# Designing a minibinder against a Flavobacteriaceae VOC family protein

Target sequence: MKNTLILISALIISFNVTGQKKELNNCLDKVHLEPSFIAFTTHKNSELGNWYKNTFGLEIVKEFAFSDGSATGVLMKKGEFVVEIFFRNDVLTKSELKQGSNSEQWSGFMKFGFYTDANLVTLKACLKSKNINAGRIFKDDNLGVDLLQVIDPEGNIVEIISRHKK

Starting minibinder sequence: QSLADSYDDEELIELGKFLLKDHDPEEAAELIIDVAEDDEEFFNKILSVDEDSDDPKLRALAEAMKAVKNR

The two are predicted to dock like this:
């Protein structure tokens, strides 16, 4: 467990040091990074902020406004889960950005995810009883997980992932 | 692929007990059917666990599940 992670980290450092005679790191691949936050832009009166706050039990850490009046925002947190939301007057929705039929696609962020030790069937039943959009539970045997996609009010996908236990 | 292999009896008892805290047996049964979707093996496992339970509330849930499924 710990020893395996330490050995992997040491091997990465050793390979990089061996490959460079003067430089100890090349930039982002040589520093410690931790996940920090995800940020959204939405309409000024959007319910997106309340949805994330209530659905995940987040606490407001900071509220702010741009001096030019173009946006306000909120930073919300529960443990390491941090959400930043900007509320702007003129925002194109996903529907307005999407032109043509249902077969049209565009690139960009698709989803973000979390691991949990929660029982996904009980979680899905709870979410559905609250009229929260929760999809089918999928088994991914290649990754050894089950997953549940939860859809926010603007169609963003939050993927809740449970590792197989037995 | 069925969820029946992913959840043991204790986890399915937890599901039933959780739902019955805030829902009557008919409402809980409808939620279970919605969660199971077209996974009949999984639905039947939940049903079997609840029918065989020492908890009369879970046995009432099992009866509701049969009734709602047959409507």
């Amino acid at each position: 467990m710990k020893n395996t992670l330490i050995l992997i980290s040491a091997l990465i450092i050793s390979f990089n040091v061996t490959g460079q005679k003067k430089e100890l790191n090349n930039c982002l691949d040589k520093v410690h990074l931790e996940p920090s936050f995800i940020a959204f832009t939405t309409h000024k009166n959007s319910e997106l902020g309340n949805w994330y706050k209530n659905t995940f039990g987040l606490e407001i850490v900071k509220e702010f406004a741009f001096s030019d009046g173009s946006a306000t925002g909120v930073l919300m947190k529960k443990g390491e889960f941090v959400v930043e939301i900007f509320f702007r007057n003129d925002v194109l929705t996903k529907s307005e950005l999407k032109q043509g039929s249902n077969s049209e696609q565009w690139s960009g962020f698709m989803k973000f995810g979390f691991y949990t030790d929660a029982n996904l069937v009980t979680l899905k039943a709870c979410l559905k009883s609250k009229n929260i959009n929760a999809g089918r539970i999928f088994k991914d045997d290649n990754l050894g997980v089950d997953l549940l996609q939860v859809i926010d009010p603007e169609g963003n996908i939050v993927e809740i992932i449970s590792r197989h236990k037995k | 692929q069925s969820l029946a292999d992913s959840y043991d009896d204790e986890e399915l008892i937890e599901l039933g007990k959780f739902l019955l805290k805030d829902h009557d047996p008919e409402e809980a049964a409808e939620l279970i059917i919605d969660v199971a979707e077209d996974d009949e093996e999984f639905f039947n496992k939940i049903l079997s666990v609840d029918e065989d339970s020492d908890d009369p509330k879970l046995r009432a849930l099992a009866e509701a599940m049969k009734a709602v499924k047959n409507r």

All structures and binding effects described here are computed predictions, not measurements.

## Helix 1 and the N-terminal loop

What does Leu15Ala do in the binder's first helix?

Result: The candidate is a poorer predicted binder than the starting sequence, which remains the working design. Leu15 rests against the target's Val121 and Thr122, whereas alanine only grazes them and Asn119. A methyl group is probably too short to cover this patch.

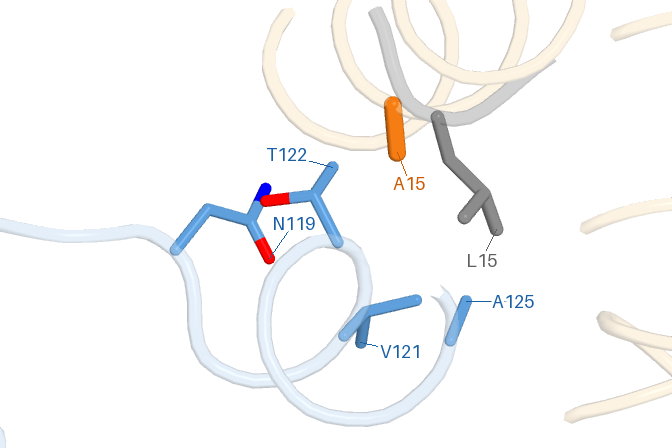
Leu15Ala near target Asn119, Val121, Thr122 and Ala125, with the old side chain gray, the new one orange and target residues blue. Only one of the repeated predictions is pictured each time, with dashes for its possible hydrogen bonds; the text follows the consensus of the predictions, so the two can differ.

How does Tyr7Val fare in the binder's N-terminal loop?

Result: It is expected to hurt and is dropped. The tyrosine lies against target Asn119 and Val121, which valine hardly reaches. Binder Glu11 also loses its backbone hydrogen bond to Asn119, and Leu15 its packing on Val121, suggesting that the ring supports its neighbours.

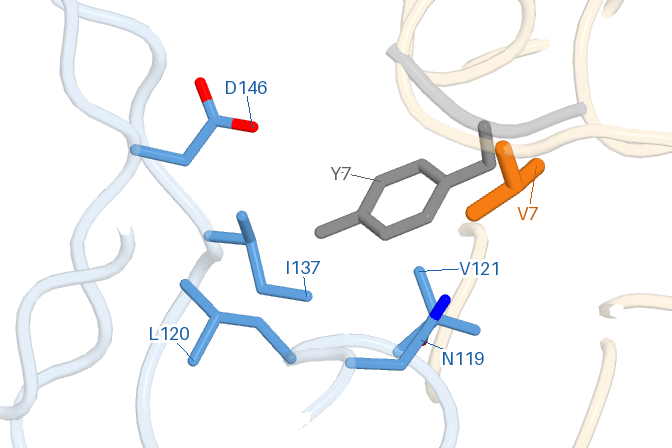
Tyr7Val with target Asn119, Val121 and Ile137.

What about Ser6Val, one residue earlier?

Result: This mutation is predicted to be deleterious and is not kept. Serine hydrogen-bonds to target Asp146, while valine, lacking a polar group, leans on Lys139 instead. Binder Ser2 loses its backbone hydrogen bond to that lysine too. Nonpolar contact seems a poor substitute here.

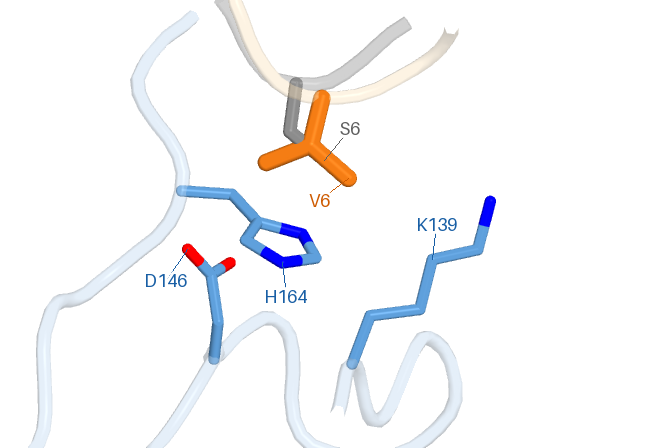
Ser6Val with target Lys139, Asp146 and His164.

## Helix 3

What follows from Phe42Trp in the binder's third helix?

Result: The candidate is a far poorer predicted binder and is discarded. Phe42 sits against target Val121, but with tryptophan no reliable binding arrangement emerges. The larger ring may not fit, though there are no dependable contacts to confirm this.

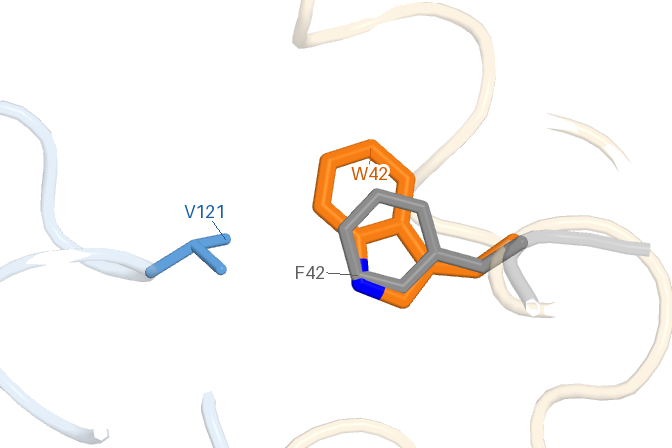
Phe42Trp beside target Val121.

## The N-terminal loop and helix 1

How do Tyr7Phe in the binder's loop and Phe18Leu in helix 1 perform together?

Result: The pair is expected to hurt badly and is dropped. Tyr7, which contacts target Asn119 and Val121, loses its hydroxyl. Phe18, which contacts target Thr122 and Cys126, loses its ring. The resulting complex is too uncertain to interpret, and neither mutation can be blamed individually.

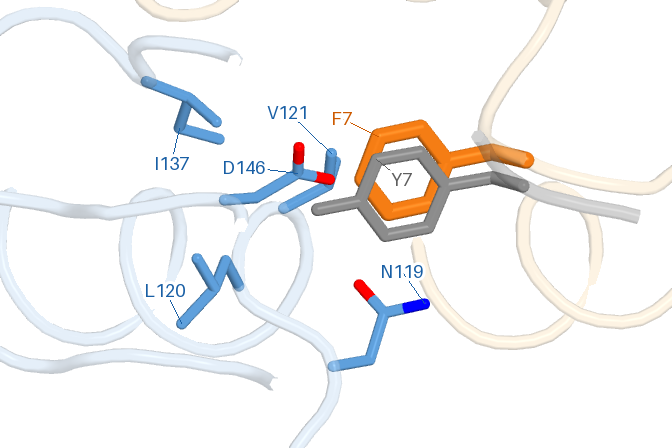
Tyr7Phe with target Asn119, Val121 and Ile137.

What is the effect of Ser6Arg in the same loop?

Result: This candidate is a better predicted binder and becomes the working design. In place of serine's hydrogen bond to target Asp146, arginine forms salt bridges with Asp141 and Asp146 and lies along Lys139 and His164. Pairing with the acids apparently outweighs the nearby like charge of Lys139.

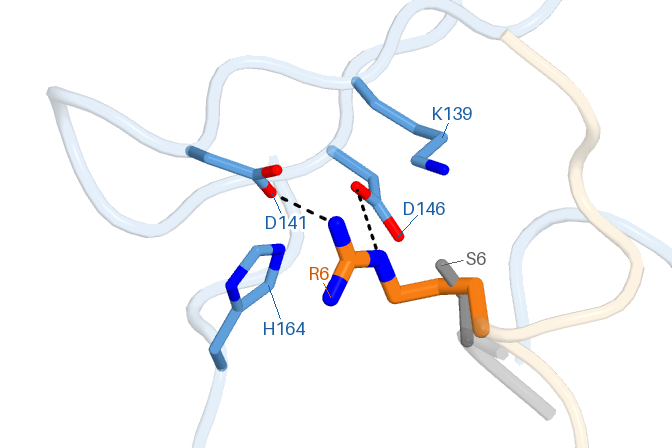
Ser6Arg with target Lys139, Asp141, Asp146 and His164.

## Helix 2

How does Asp34Trp fare in the binder's second helix?

Result: It is predicted to be strongly deleterious and is not kept. Asp34 touches target Lys128, its salt-bridge partner in the starting design. Tryptophan spreads over Lys124 and Lys128, and binder Val35 gains contact with target Val121. These added contacts do not explain the setback, though a bulky ring may be awkward here.

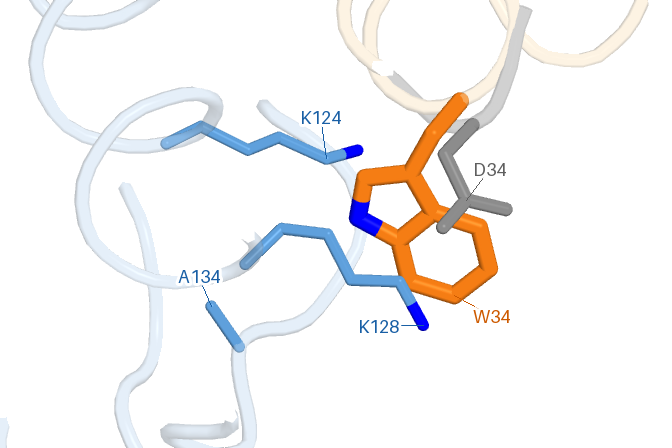
Asp34Trp with target Lys124, Lys128 and Ala134.

## The N-terminus

What does Ser2Asp do near the binder's tip?

Result: It is expected to hurt, so Ser2 stays. Either residue hydrogen-bonds through its backbone to target Lys139, and binder Gln1 gains a hydrogen bond to the backbone of target Ile137. An acid near lysine looks attractive, but no salt bridge appears, and the contacts leave the decline unexplained.

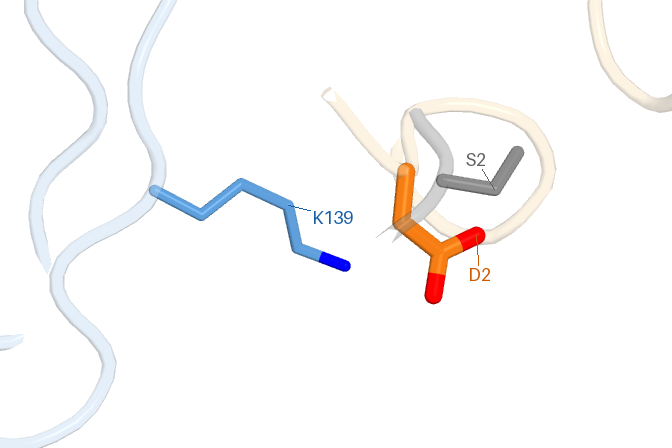
Ser2Asp beside target Lys139.

## Helices 2 and 3

What happens when Asp34Leu and Ala36Val in the binder's helix 2 join Phe42Leu in helix 3?

Result: The combination is predicted to be beneficial, and all three enter the working design. Leu34 only brushes target Lys124 and Lys128, Leu42 has lighter contact with target Val121 than phenylalanine had, and position 36 has no lasting target contact before or after. Binder Val35, however, now packs against Val121. The helices may settle more favorably, but no single mutation can take the credit.

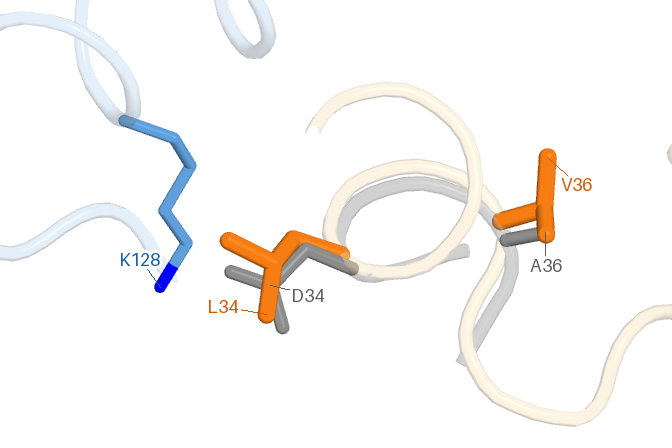
Asp34Leu and Ala36Val, with target Lys128.

## The loop at position 6

In this background, what does the reversion Arg6Ser do?

Result: It is predicted to be about neutral, and Arg6 stays. The salt bridges to target Asp141 and Asp146 go, but so does the like charge beside Lys139. Ser6 and binder Tyr7 both hydrogen-bond to Asp146, which plausibly compensates.

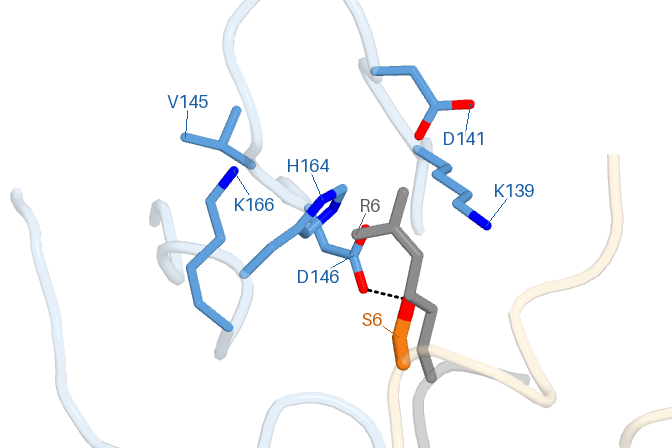
Arg6Ser with target Lys139, Asp141, Asp146 and His164.

## The helical bundle

How do Leu12Val in the binder's helix 1 and Leu34Ile in helix 2 fare together?

Result: They give a much poorer predicted binder and are dropped. Position 12 loses its faint contact with target Val121, and binder Glu11 its backbone hydrogen bond to target Asn119, although Ile34 meets target Lys128 more fully than leucine did. Both new residues branch at the beta carbon, which suits helices less well and may contribute. Their effects cannot be separated.

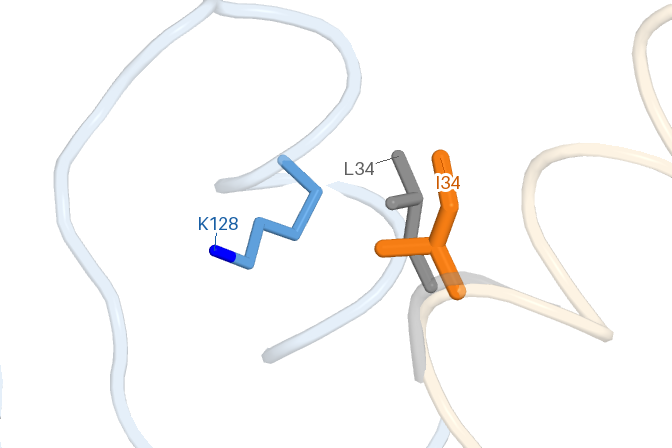
Leu34Ile beside target Lys128.

What about Leu42Ile in the binder's helix 3 with Leu58Phe in helix 4?

Result: The pair is expected to help and joins the working design. Position 42 still just grazes target Val121, and position 58 makes no steady target contact with either side chain. Binder Arg6 loses both its salt bridge to target Asp141 and its closeness to the charge of Lys139. The contacts offer no clear explanation, though improved packing within the binder is possible.

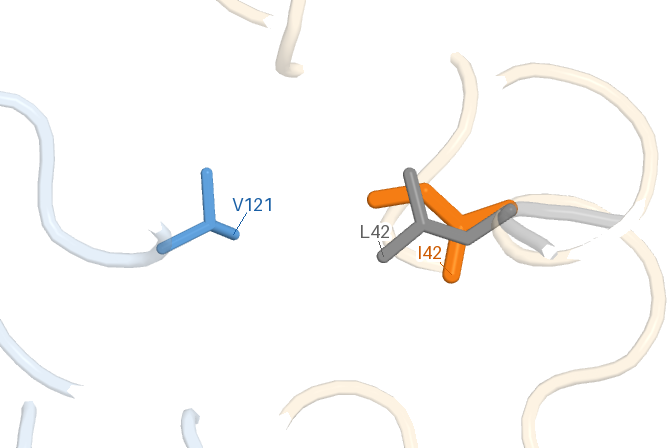
Leu42Ile beside target Val121.

What comes of Leu15Phe in the binder's helix 1 with His23Gln in the following loop?

Result: This candidate is a poorer predicted binder and is set aside. Phe15 extends leucine's contact with target Val121 to Thr122 and Ala125, while Gln23 gives up histidine's light touch on target Ser129. Binder Arg6 again approaches target Asp141 and Lys139. Meanwhile, binder Glu11 and Glu14 lose their hydrogen bonds to target Asn119, and Leu19 leaves Ala125. The ring may displace helix 1, but His23Gln could share the blame.

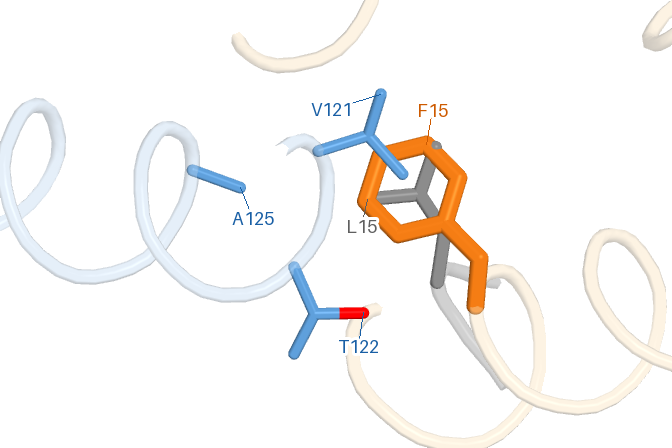
Leu15Phe with target Val121, Thr122 and Ala125.

## The loop after helix 2

What does Asp38Gly do in this binder loop?

Result: It is predicted to be highly deleterious, so Asp38 stays. Aspartate forms a salt bridge with target Arg136, whereas glycine makes no lasting target contact. The lost charge pair is the likely cause, perhaps compounded by a more flexible loop.

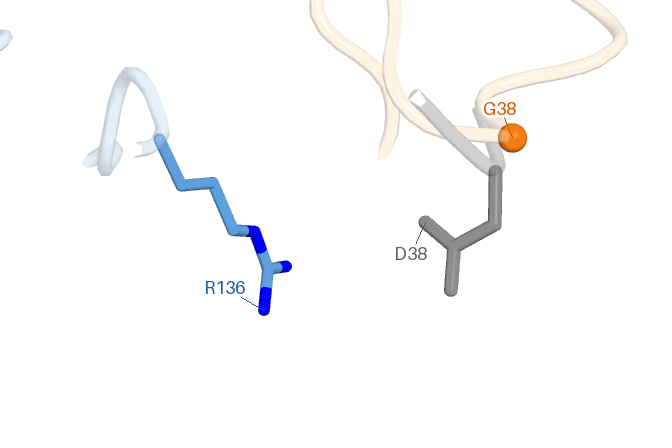
Asp38Gly beside target Arg136.

## Helix 1 and the loop before it

How do Glu11Tyr and Phe18Glu, both in the binder's helix 1, perform?

Result: Together they are expected to hurt severely and are discarded. Glu11 makes a backbone hydrogen bond to target Asn119 and a salt bridge with Lys165, while Phe18 covers target Thr122 and Cys126. The candidate has no trustworthy modelled placement. Removing the charge pair or putting a charge on a largely nonpolar patch could each be responsible.

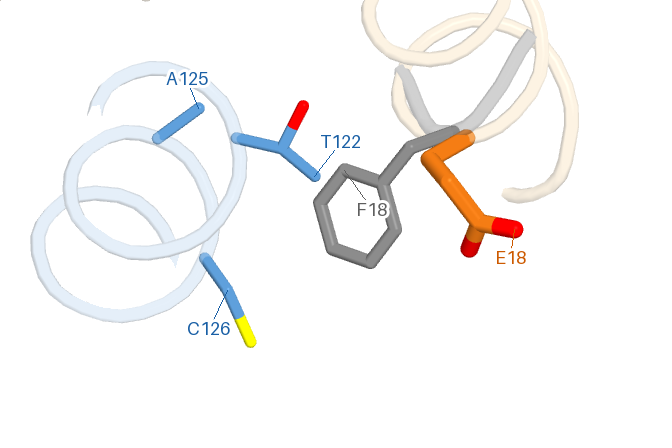
Phe18Glu, laid onto the earlier design's pose, with target Thr122, Ala125 and Cys126.

With Ile42 and Phe58 now in the binder, what does Arg6Ser do?

Result: The reversion is predicted to be roughly neutral, and the working design keeps Arg6. Arginine lies against target Lys139, forms a salt bridge with Asp146 and hydrogen-bonds to His164. Without it, Ser6 and binder Tyr7 again hydrogen-bond to Asp146, so either arrangement seems to satisfy that acid.

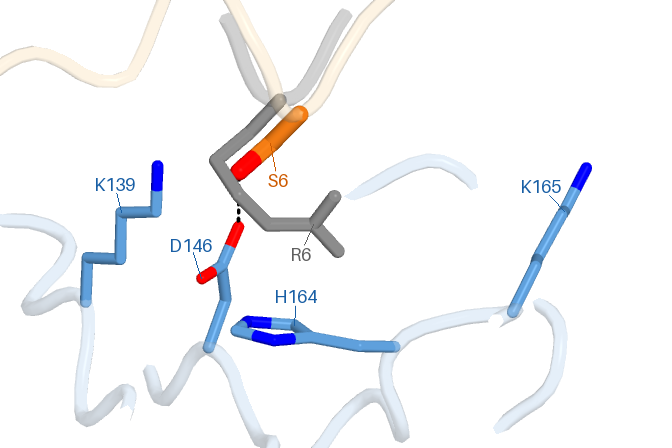
Arg6Ser with target Lys139, Asp146, His164 and Lys165.

## What this target wants from a binder

The best design carries Ser6Arg, Asp34Leu, Ala36Val, Phe42Ile and Leu58Phe. It is a far better predicted binder than the start, and its interface is modelled with confidence.

Final sequence: QSLADRYDDEELIELGKFLLKDHDPEEAAELIILVVEDDEEIFNKILSVDEDSDDPKFRALAEAMKAVKNR

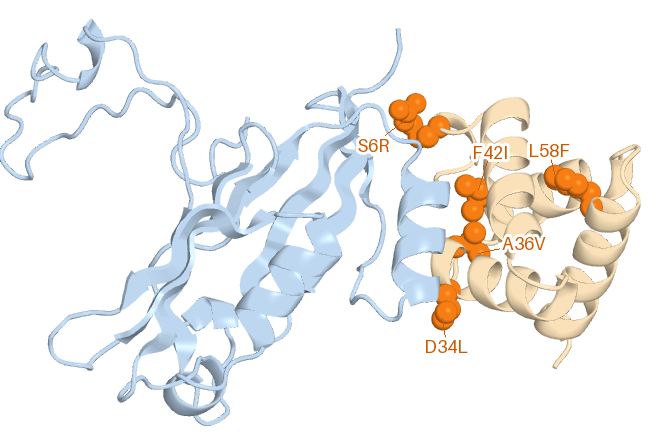
The whole final complex, with the target pale blue, the binder pale orange and side chains that differ from the start as orange spheres.

The predictions favor nonpolar cover for the target helix running from Val121 to Ser129. Binder Tyr7, Leu15 and Val35 meet Val121, Phe18 covers Thr122 and Cys126, Leu19 meets Ala125, and Leu31 and Leu34 lie against Lys128. Side-chain size appears to matter: the models disfavor shrinking position 7 to valine or 15 to alanine, and placing tryptophan at 34 or 42. Leucine at 34 and leucine or isoleucine at 42 are favored, though only tested in combinations. Both candidates that replace Phe18 lose a reliable placement, but each carries another mutation.

Around this patch, the predictions favor polar partners. Binder Asp38 pairs with target Arg136, and removing its side chain is predicted to be very costly. Binder Glu37 pairs with target Lys124 and Arg136, and Asp5 with Lys139, though neither is tested by mutation. Binder Glu11 and Glu14 hold target Asn119, and every candidate seen to lose Glu11's bond there is a poorer predicted binder.

In the binder's N-terminal loop, the models prefer serine to aspartate at position 2. At position 6 they disfavor valine and favor a hydrogen-bond donor for target Asp146, with arginine ahead at first and serine about equal once the helices have changed.